The target was a bacterial single-stranded DNA-binding protein, which coats and protects exposed DNA strands. The site covered several β-strands, the N-terminal segment and a loop toward the C-terminus.

Target sequence: MATLNKVILIGNLGADPEIRETAAGNTVAQFSLATNEYRPNGEGTYEEHTEWHRIVLFGQAADTYGRMLSKGDRVFIDGRIQTRTWQDAEGNEHKIREIIAWQVRRLSNGMPAAKAAVNG

The starting minibinder, 78 residues long: DEEEEIVRMLYERLLKEGKNPNKPYSDIAVFINEDVSPKVVGELFVNMLAIVDDEEDVRFVAKTLARNFLEVEKKLEQ

Structure prediction before any mutation:
């Protein structure tokens, strides 16, 4: 029986990515991604609700996008959800939900490309 | 091929639904597991395309979504 674990997001970075290396020497990039949901407020307008996602990239994609992306950039993410366990200095166990992205694309923020010849 | 056909269907749905200037767009998070039907996945994917403005980005996202849709259908085997 095949299982299915797919996560697809469009949202904006909350901060510049953090880049680090694992003990095995592999590059990891991490960043937060905000998705804003607009919900009716009963008064004919909308209220904004923000959901935060922790995005993790590995390897060459991490090296590339960790340097290229900045706070506020809009991205398309194709990945999967993963719950990771880690232990703090006191020995306490923590679980953290992450999205492991295997494809990332920076999107235009609702504007045409910055080239002078936009019309054709 | 099957990917191009799904891209075409996504575009057709997008044109009919379009962007609604009276309703703000939400950013989209789609979580897909074995409990989600392909029909719902397709509806969510059209909503994702609706918040992508640049034509080059629309083409990229539409192709990626079509590929994901095919994978969802094959894995759910219904």
């Amino acid at each position: 029986m095949a299982t299915l674990n797919k996560v697809i997001l469009i949202g904006n970075l909350g901060a510049d990515p953090e880049i680090r290396e694992t003990a095995a020497g592999n590059t990891v990039a991490q960043f937060s991604l905000a998705t804003n949901e607009y919900r009716p407020n009963g008064e004919g307008t909308y209220e904004e609700h923000t959901e935060w996602h922790r995005i993790v990239l590995f390897g060459q994609a991490a090296d590339t996008y960790g340097r290229m992306l900045s706070k506020g950039d809009r991205v398309f993410i194709d990945g999967r959800i993963q719950t990771r366990t880690w232990q703090d200095a006191e020995g306490n166990e923590h679980k953290i939900r992450e999205i492991i992205a295997w494809q990332v694309r920076r999107l235009s923020n609702g504007m045409p490309a910055a080239k002078a010849a936009v019309n054709g | 091929d099957e990917e191009e056909e799904i891209v075409r269907m996504l575009y057709e749905r997008l044109l009919k639904e379009g962007k609604n200037p009276n309703k703000p767009y939400s950013d989209i998070a789609v979580f897909i597991n074995e409990d989600v039907s392909p029909k719902v996945v397709g509806e969510l994917f059209v909503n994702m395309l609706a918040i992508v403005d640049d034509e080059e980005d629309v083409r990229f996202v539409a192709k990626t979504l079509a590929r994901n849709f095919l994978e969802v259908e094959k894995k759910l085997e219904q």

At the outset, the binder's strand paired with the target strand running from Lys6 to Ile10, while its second and third helices lay against target Ile8 and Phe76. All structures and binding effects described here were computed with a model, and none was measured. Each step made replacements in the reference, meaning the best binder so far.

## Step 1: Around the strand and second helix

Changing lysine 23 to leucine, proline 24 to leucine, isoleucine 28 to tyrosine and isoleucine 51 to valine was disfavored by the calculation. Binder Leu24 only grazed target Tyr38, where proline had packed, and binder Val51 traded packing against target Ile10 for a backbone hydrogen bond to target Arg74. Looser packing may explain the decline.

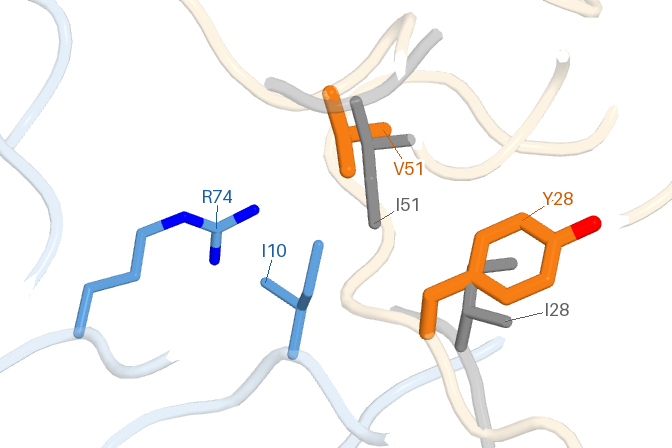
Isoleucine 28 to tyrosine and isoleucine 51 to valine, with old side chains gray, new ones orange, and target Ile10 and Arg74 blue. The close-ups each come from a single predicted structure, whose polar contacts are dashed; a bond that most other predictions lack is treated as absent in the text.

## Step 2: Along the third helix

With glutamate 56 to asparagine and leucine 65 to glutamate, the design was far less likely to bind, by the model. It could not be placed reliably. Binder Leu65 had rested on target Ile8 and Phe76, so burying a charge in that hydrophobic patch was a plausible cause.

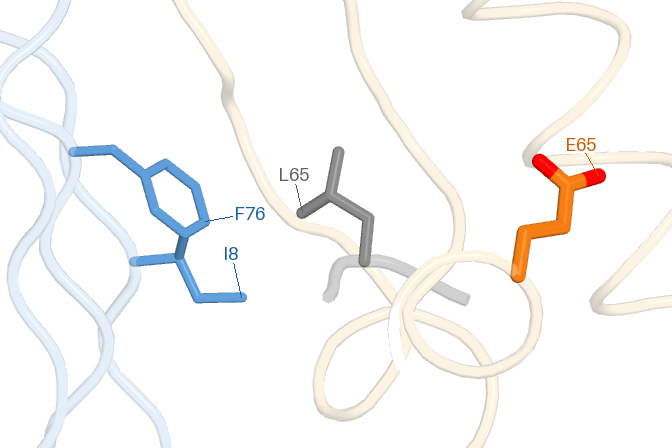
Leucine 65 to glutamate, overlaid on the earlier pose beside target Ile8 and Phe76.

## Step 3: Two aspartates

Aspartate 54 to valine and aspartate 57 to histidine were predicted to impair binding severely, and no dependable complex emerged. Binder Asp57 had formed a salt bridge with target Arg105 and a hydrogen bond to the backbone of target Ser108. Histidine, usually uncharged, probably could not fill both roles.

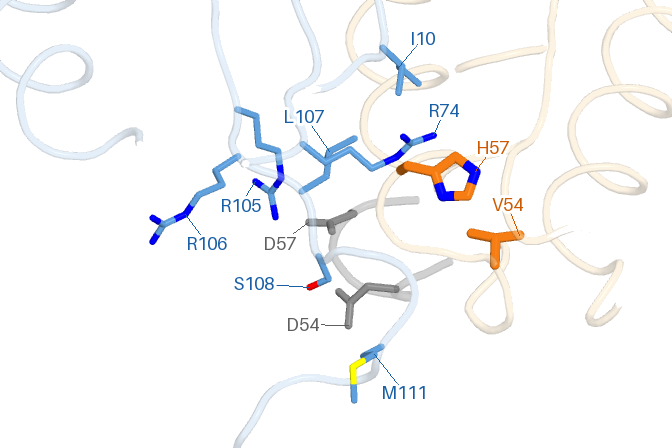
Aspartate 57 to histidine and aspartate 54 to valine, overlaid on the earlier pose near target Arg105 and Ser108.

## Step 4: Across two helices

The calculation strongly disfavored phenylalanine 45 to isoleucine, isoleucine 51 to valine, leucine 65 to phenylalanine and lysine 75 to serine. The original residues had touched target Ile8, Ile10, Phe76 and Leu4. Reshaping so much of that surface may have spoiled the fit, but the new arrangement was too uncertain to interpret.

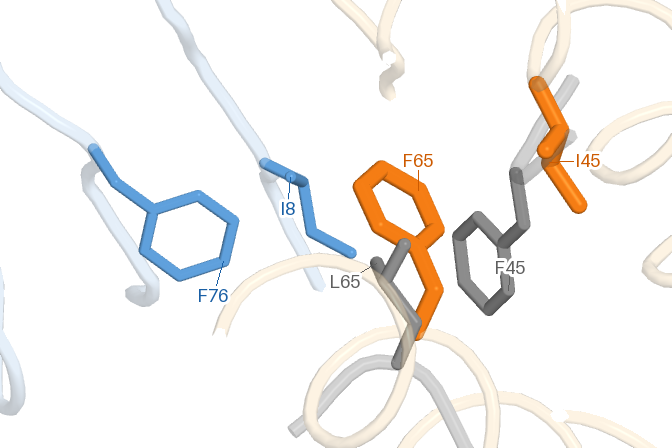
Leucine 65 to phenylalanine and phenylalanine 45 to isoleucine, with target Ile8 and Phe76.

## Step 5: The strand and third helix

Isoleucine 28 to valine, isoleucine 32 to serine, valine 72 to isoleucine and lysine 75 to glutamate left predicted binding about the same, and were not kept. The binder's strand lost three backbone hydrogen bonds. New packing perhaps compensated: binder Val28 met target Leu9 and Thr35, and binder Ile72 met target Leu4 and Lys6.

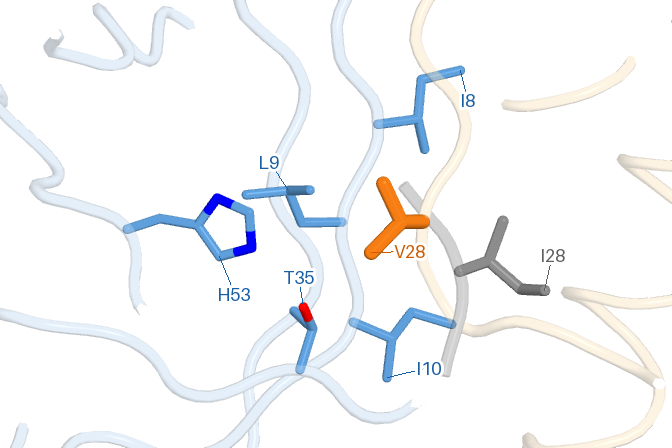
Isoleucine 28 to valine, near target Leu9, Ile10 and Thr35.

## Step 6: Positions 23, 53, 60 and 68

A variant with lysine 23 to isoleucine, aspartate 53 to lysine, phenylalanine 60 to tyrosine and asparagine 68 to valine was predicted to bind more weakly. Binder Tyr60 gained a hydrogen bond to target Gln103, but valine could not reproduce the asparagine's bonds to target Lys6 and Asp78. That loss, with reduced packing on target Leu9, may have outweighed the gains.

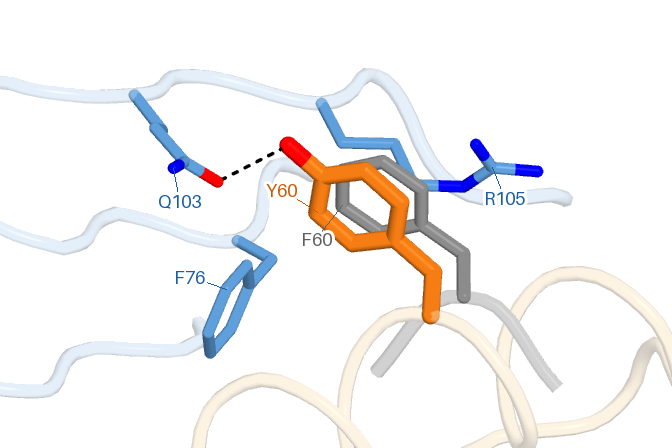
Phenylalanine 60 to tyrosine, among target Phe76, Gln103 and Arg105.

## Step 7: Loops and an aromatic ring

Serine 26 to isoleucine, asparagine 33 to serine, aspartate 53 to leucine and phenylalanine 60 to methionine made binding much less likely, by the model. No trustworthy placement was found. Removing the binder ring that had lain against target Phe76, Gln103 and Arg105 was one possible cause.

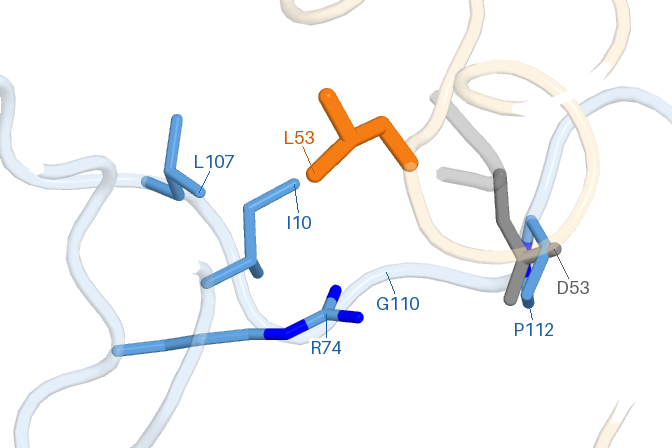
Aspartate 53 to leucine, with target Leu107, Gly110 and Pro112.

## Step 8: Position 75

Lysine 75 to alanine was predicted to improve binding, and this variant became the reference. Binder Ala75 still packed against target Leu4, and binder Asp54 gained contact with target Ser108. A small, helix-favoring side chain may suit this nonpolar neighbor better than a long, charged one.

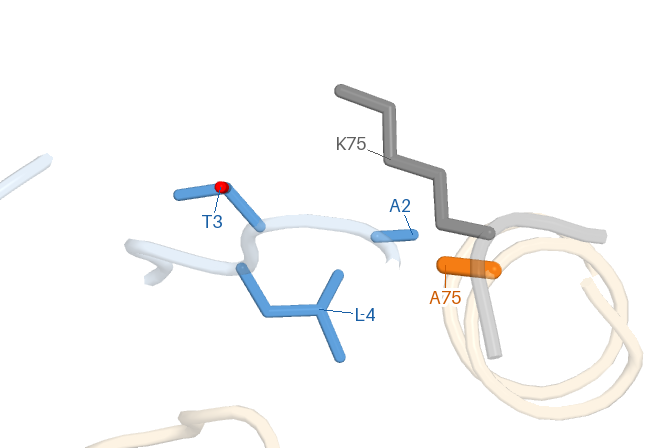
Lysine 75 to alanine, beside target Ala2, Thr3 and Leu4.

## Step 9: Aromatic residues in the loops

Tyrosine 25 to phenylalanine with aspartate 53 to tryptophan was neither favored nor disfavored by the calculation, so the reference stood. Both new rings reached target Met111, while binder Asp54 lost its contact with target Ser108. Extra packing on this target loop apparently brought little net benefit.

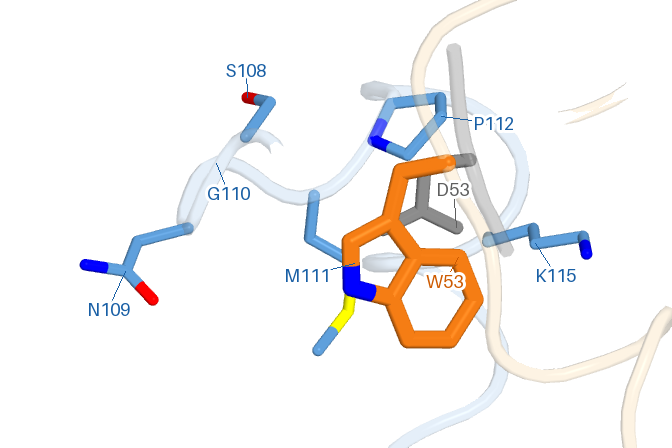
Aspartate 53 to tryptophan, near target Gly110, Met111 and Pro112.

## Step 10: Position 31

The single replacement of phenylalanine 31 to glutamate was predicted to impair binding. The ring had contacted target Val7, His53 and Ile81, whereas glutamate retained only the last. This largely hydrophobic surface seemed to prefer a broad nonpolar partner to a carboxylate.

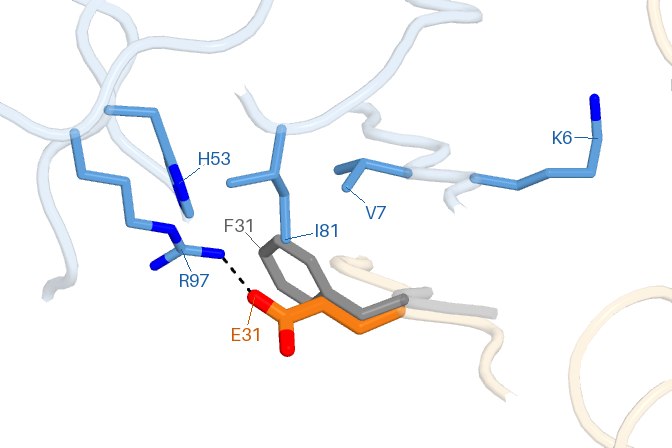
Phenylalanine 31 to glutamate, facing target Val7, His53 and Ile81.

## Step 11: Positions 24 and 51

After proline 24 to glutamate and isoleucine 51 to phenylalanine, the design was predicted to bind far more weakly. The proline's packing on target Tyr38 and Tyr46 was lost, as was the isoleucine's on target Ile10. Binder Met48 also left target Phe76, suggesting that the disturbance spread beyond the replaced residues.

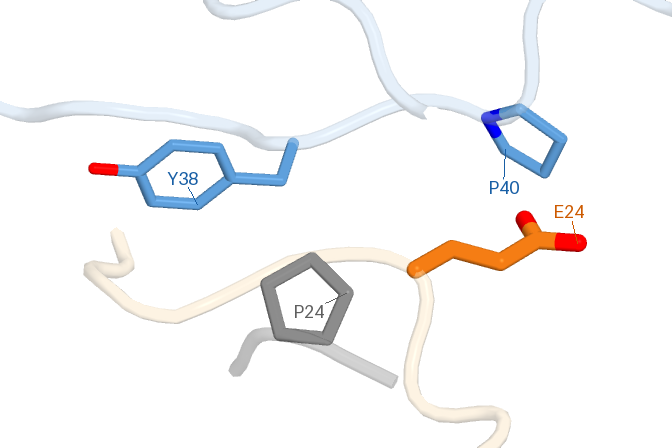
Proline 24 to glutamate near target Tyr38 and Pro40, with the old binder overlaid on the new pose.

## Step 12: Positions 27, 60, 68 and 75

Together, aspartate 27 to valine, phenylalanine 60 to glycine, asparagine 68 to isoleucine and alanine 75 to leucine were heavily disfavored by the calculation. The binder shifted, losing its salt bridge to target Arg74, the asparagine's hydrogen bonds to target Lys6 and Asp78, and part of its strand pairing. Glycine also offered nothing in place of the ring against target Phe76.

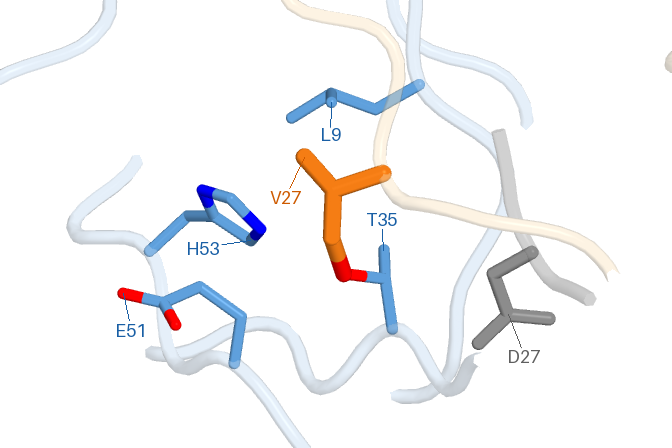
Aspartate 27 to valine near target Thr35 and His53, with the old binder overlaid on the new pose.

## Step 13: Positions 31, 65, 71 and 76

Phenylalanine 31 to tyrosine, leucine 65 to methionine, glutamate 71 to glutamine and leucine 76 to alanine gave a design less likely to bind, by the model. Each gave up an interaction with the target: respectively, packing on His53, packing on Phe76, a salt bridge with Lys6 and packing on Leu4. Their separate costs could not be distinguished.

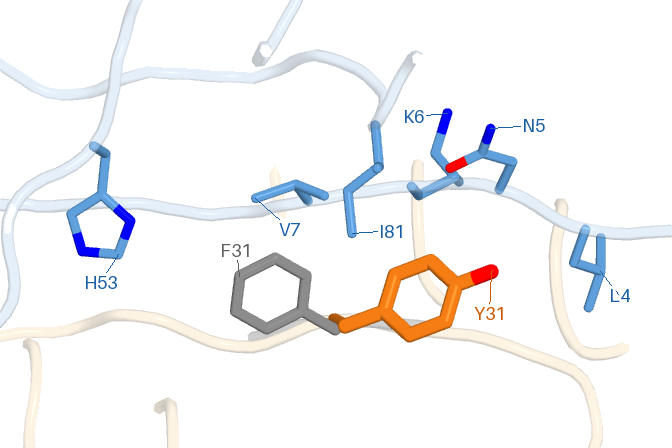
Phenylalanine 31 to tyrosine, with target Asn5, Val7, His53 and Ile81.

## Step 14: Positions 24, 31, 33 and 68

Combining proline 24 to lysine, phenylalanine 31 to tyrosine, asparagine 33 to serine and asparagine 68 to aspartate was predicted to weaken binding. Binder Asp68 formed a salt bridge with target Lys6 but sat close to target Asp78, where like charges probably repelled. The proline's contacts vanished, and tyrosine again missed target His53.

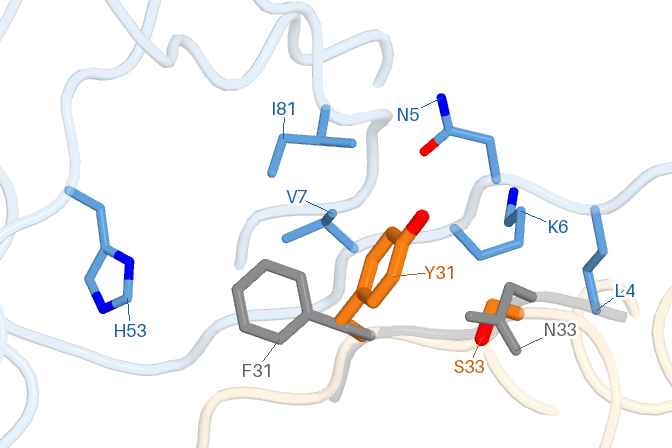
Phenylalanine 31 to tyrosine and asparagine 33 to serine, near target Leu4, Val7 and His53.

## Step 15: Either side of the strand

With serine 26 to glutamate and glutamate 34 to asparagine, the binder was predicted to bind more tightly, and both replacements entered the reference. Binder Asn34 hydrogen-bonded to the backbone of target Ala2 as well as Leu4, while binder Glu26 made only glancing contacts. An amide can both donate and accept hydrogen bonds, which may have helped secure the target's N-terminus, though neither replacement was tested alone.

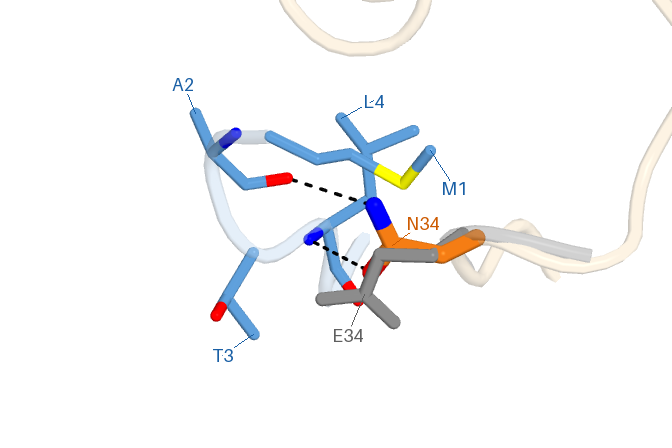
Glutamate 34 to asparagine, alongside target Met1 through Leu4.

## Step 16: Positions 48 and 78

Methionine 48 to phenylalanine plus glutamine 78 to asparagine was disfavored by the calculation. Binder Phe48 kept the same target partners, Ile8, Leu9, Ile10 and Phe76, but binder Asn78 lost the glutamine's backbone bond and packing with target Met1. Either that loss or the stiffer ring could have been responsible.

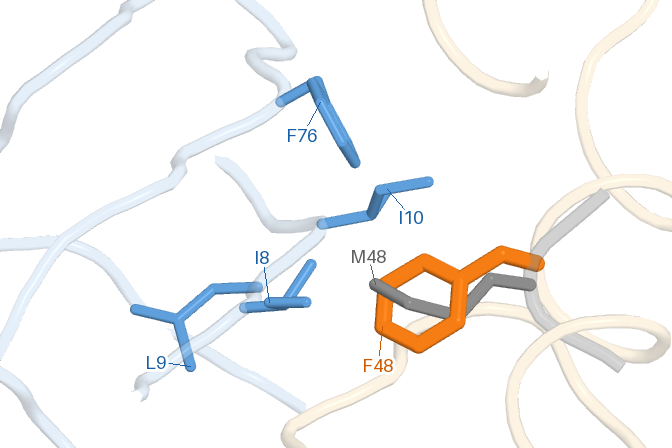
Methionine 48 to phenylalanine, against target Ile8, Leu9, Ile10 and Phe76.

## Step 17: Positions 27, 28, 56 and 61

Aspartate 27 to asparagine, isoleucine 28 to methionine, glutamate 56 to aspartate and valine 61 to isoleucine were favored by the calculation and carried forward. Binder Asn27 exchanged a salt bridge with target Arg74 and bonds to target Asn36 for hydrogen bonds to target Asn12, Arg74 and the Ala34 backbone. The other three kept their contacts, making this polar network a plausible but unproven explanation.

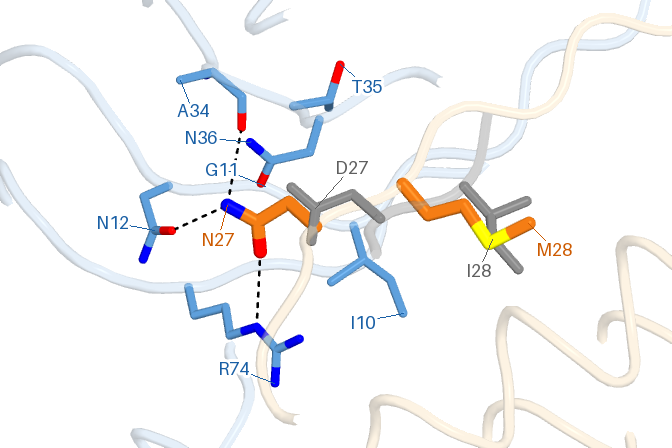
Aspartate 27 to asparagine and isoleucine 28 to methionine, near target Ile10, Asn12, Ala34 and Arg74.

## Step 18: Positions 31, 34, 53 and 71

Phenylalanine 31 to serine, asparagine 34 to valine, aspartate 53 to tyrosine and glutamate 71 to isoleucine were predicted to impair binding greatly. The small serine scarcely reached target Val7 and Ile81. Valine lost the hydrogen bonds to the target's N-terminus, and isoleucine could not form the salt bridge with target Lys6.

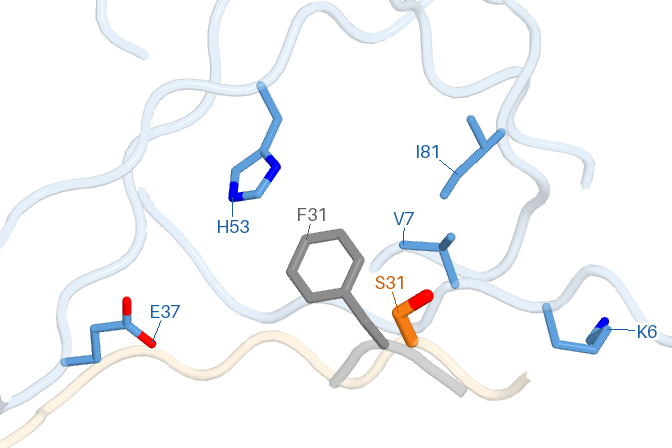
Phenylalanine 31 to serine, opposite target Val7, His53 and Ile81.

## Step 19: Positions 33, 34, 57 and 67

Asparagine 33 to isoleucine, asparagine 34 to phenylalanine, aspartate 57 to phenylalanine and arginine 67 to serine left the design much less likely to bind, by the model. Its position on the target was unresolved. The two rings presumably could not replace the polar interactions of binder Asn34 and Asp57.

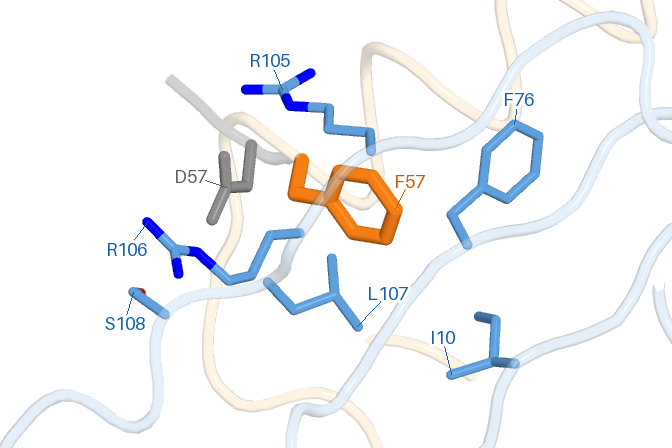
Aspartate 57 to phenylalanine, with target Arg105, Leu107 and Ser108.

## The resulting design

The best design came from step 17 and included the replacements from steps 8 and 15. It was predicted to bind far more tightly than the starting binder, with a confidently modelled interface.

Final sequence: DEEEEIVRMLYERLLKEGKNPNKPYENMAVFINNDVSPKVVGELFVNMLAIVDDEDDVRFIAKTLARNFLEVEKALEQ

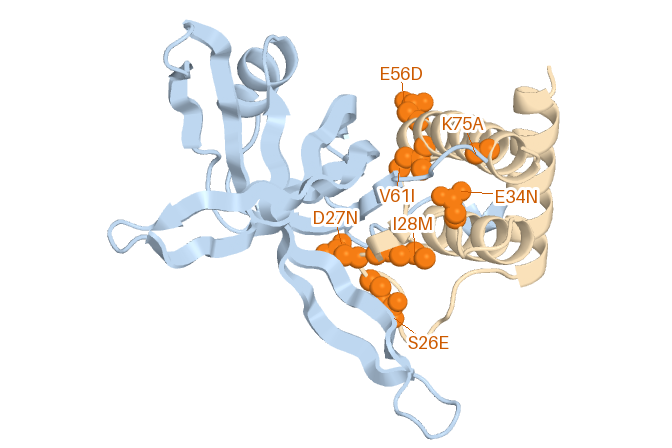
The final complex, with the target pale blue, the binder pale orange and side chains that differ from the start as orange spheres.

Overall, the predictions favored a strand paired with the target's sheet, supported by well-fitted hydrophobic side chains. Binder Phe31, against target Val7, His53 and Ile81, had the most direct evidence. Binder Phe45, Met48, Ile51, Phe60, Ile61 and Leu65 covered the patch formed by target Ile8, Ile10 and Phe76, and alanine was preferred to lysine at binder position 75, beside target Leu4.

Around this core, the predictions favored matched polar groups, although the evidence came from combined replacements. These were binder Asp57 and Glu71 opposite target Arg105 and Lys6, a neutral amide at binder position 68 between target Lys6 and Asp78, and asparagines at binder positions 27 and 34 bonding to target backbone. By the model, the things to avoid were charges on the hydrophobic patches, loss of the rings of binder Pro24, Phe31 or Phe60, an acid next to target Asp78, and hydrophobic residues in place of these polar partners.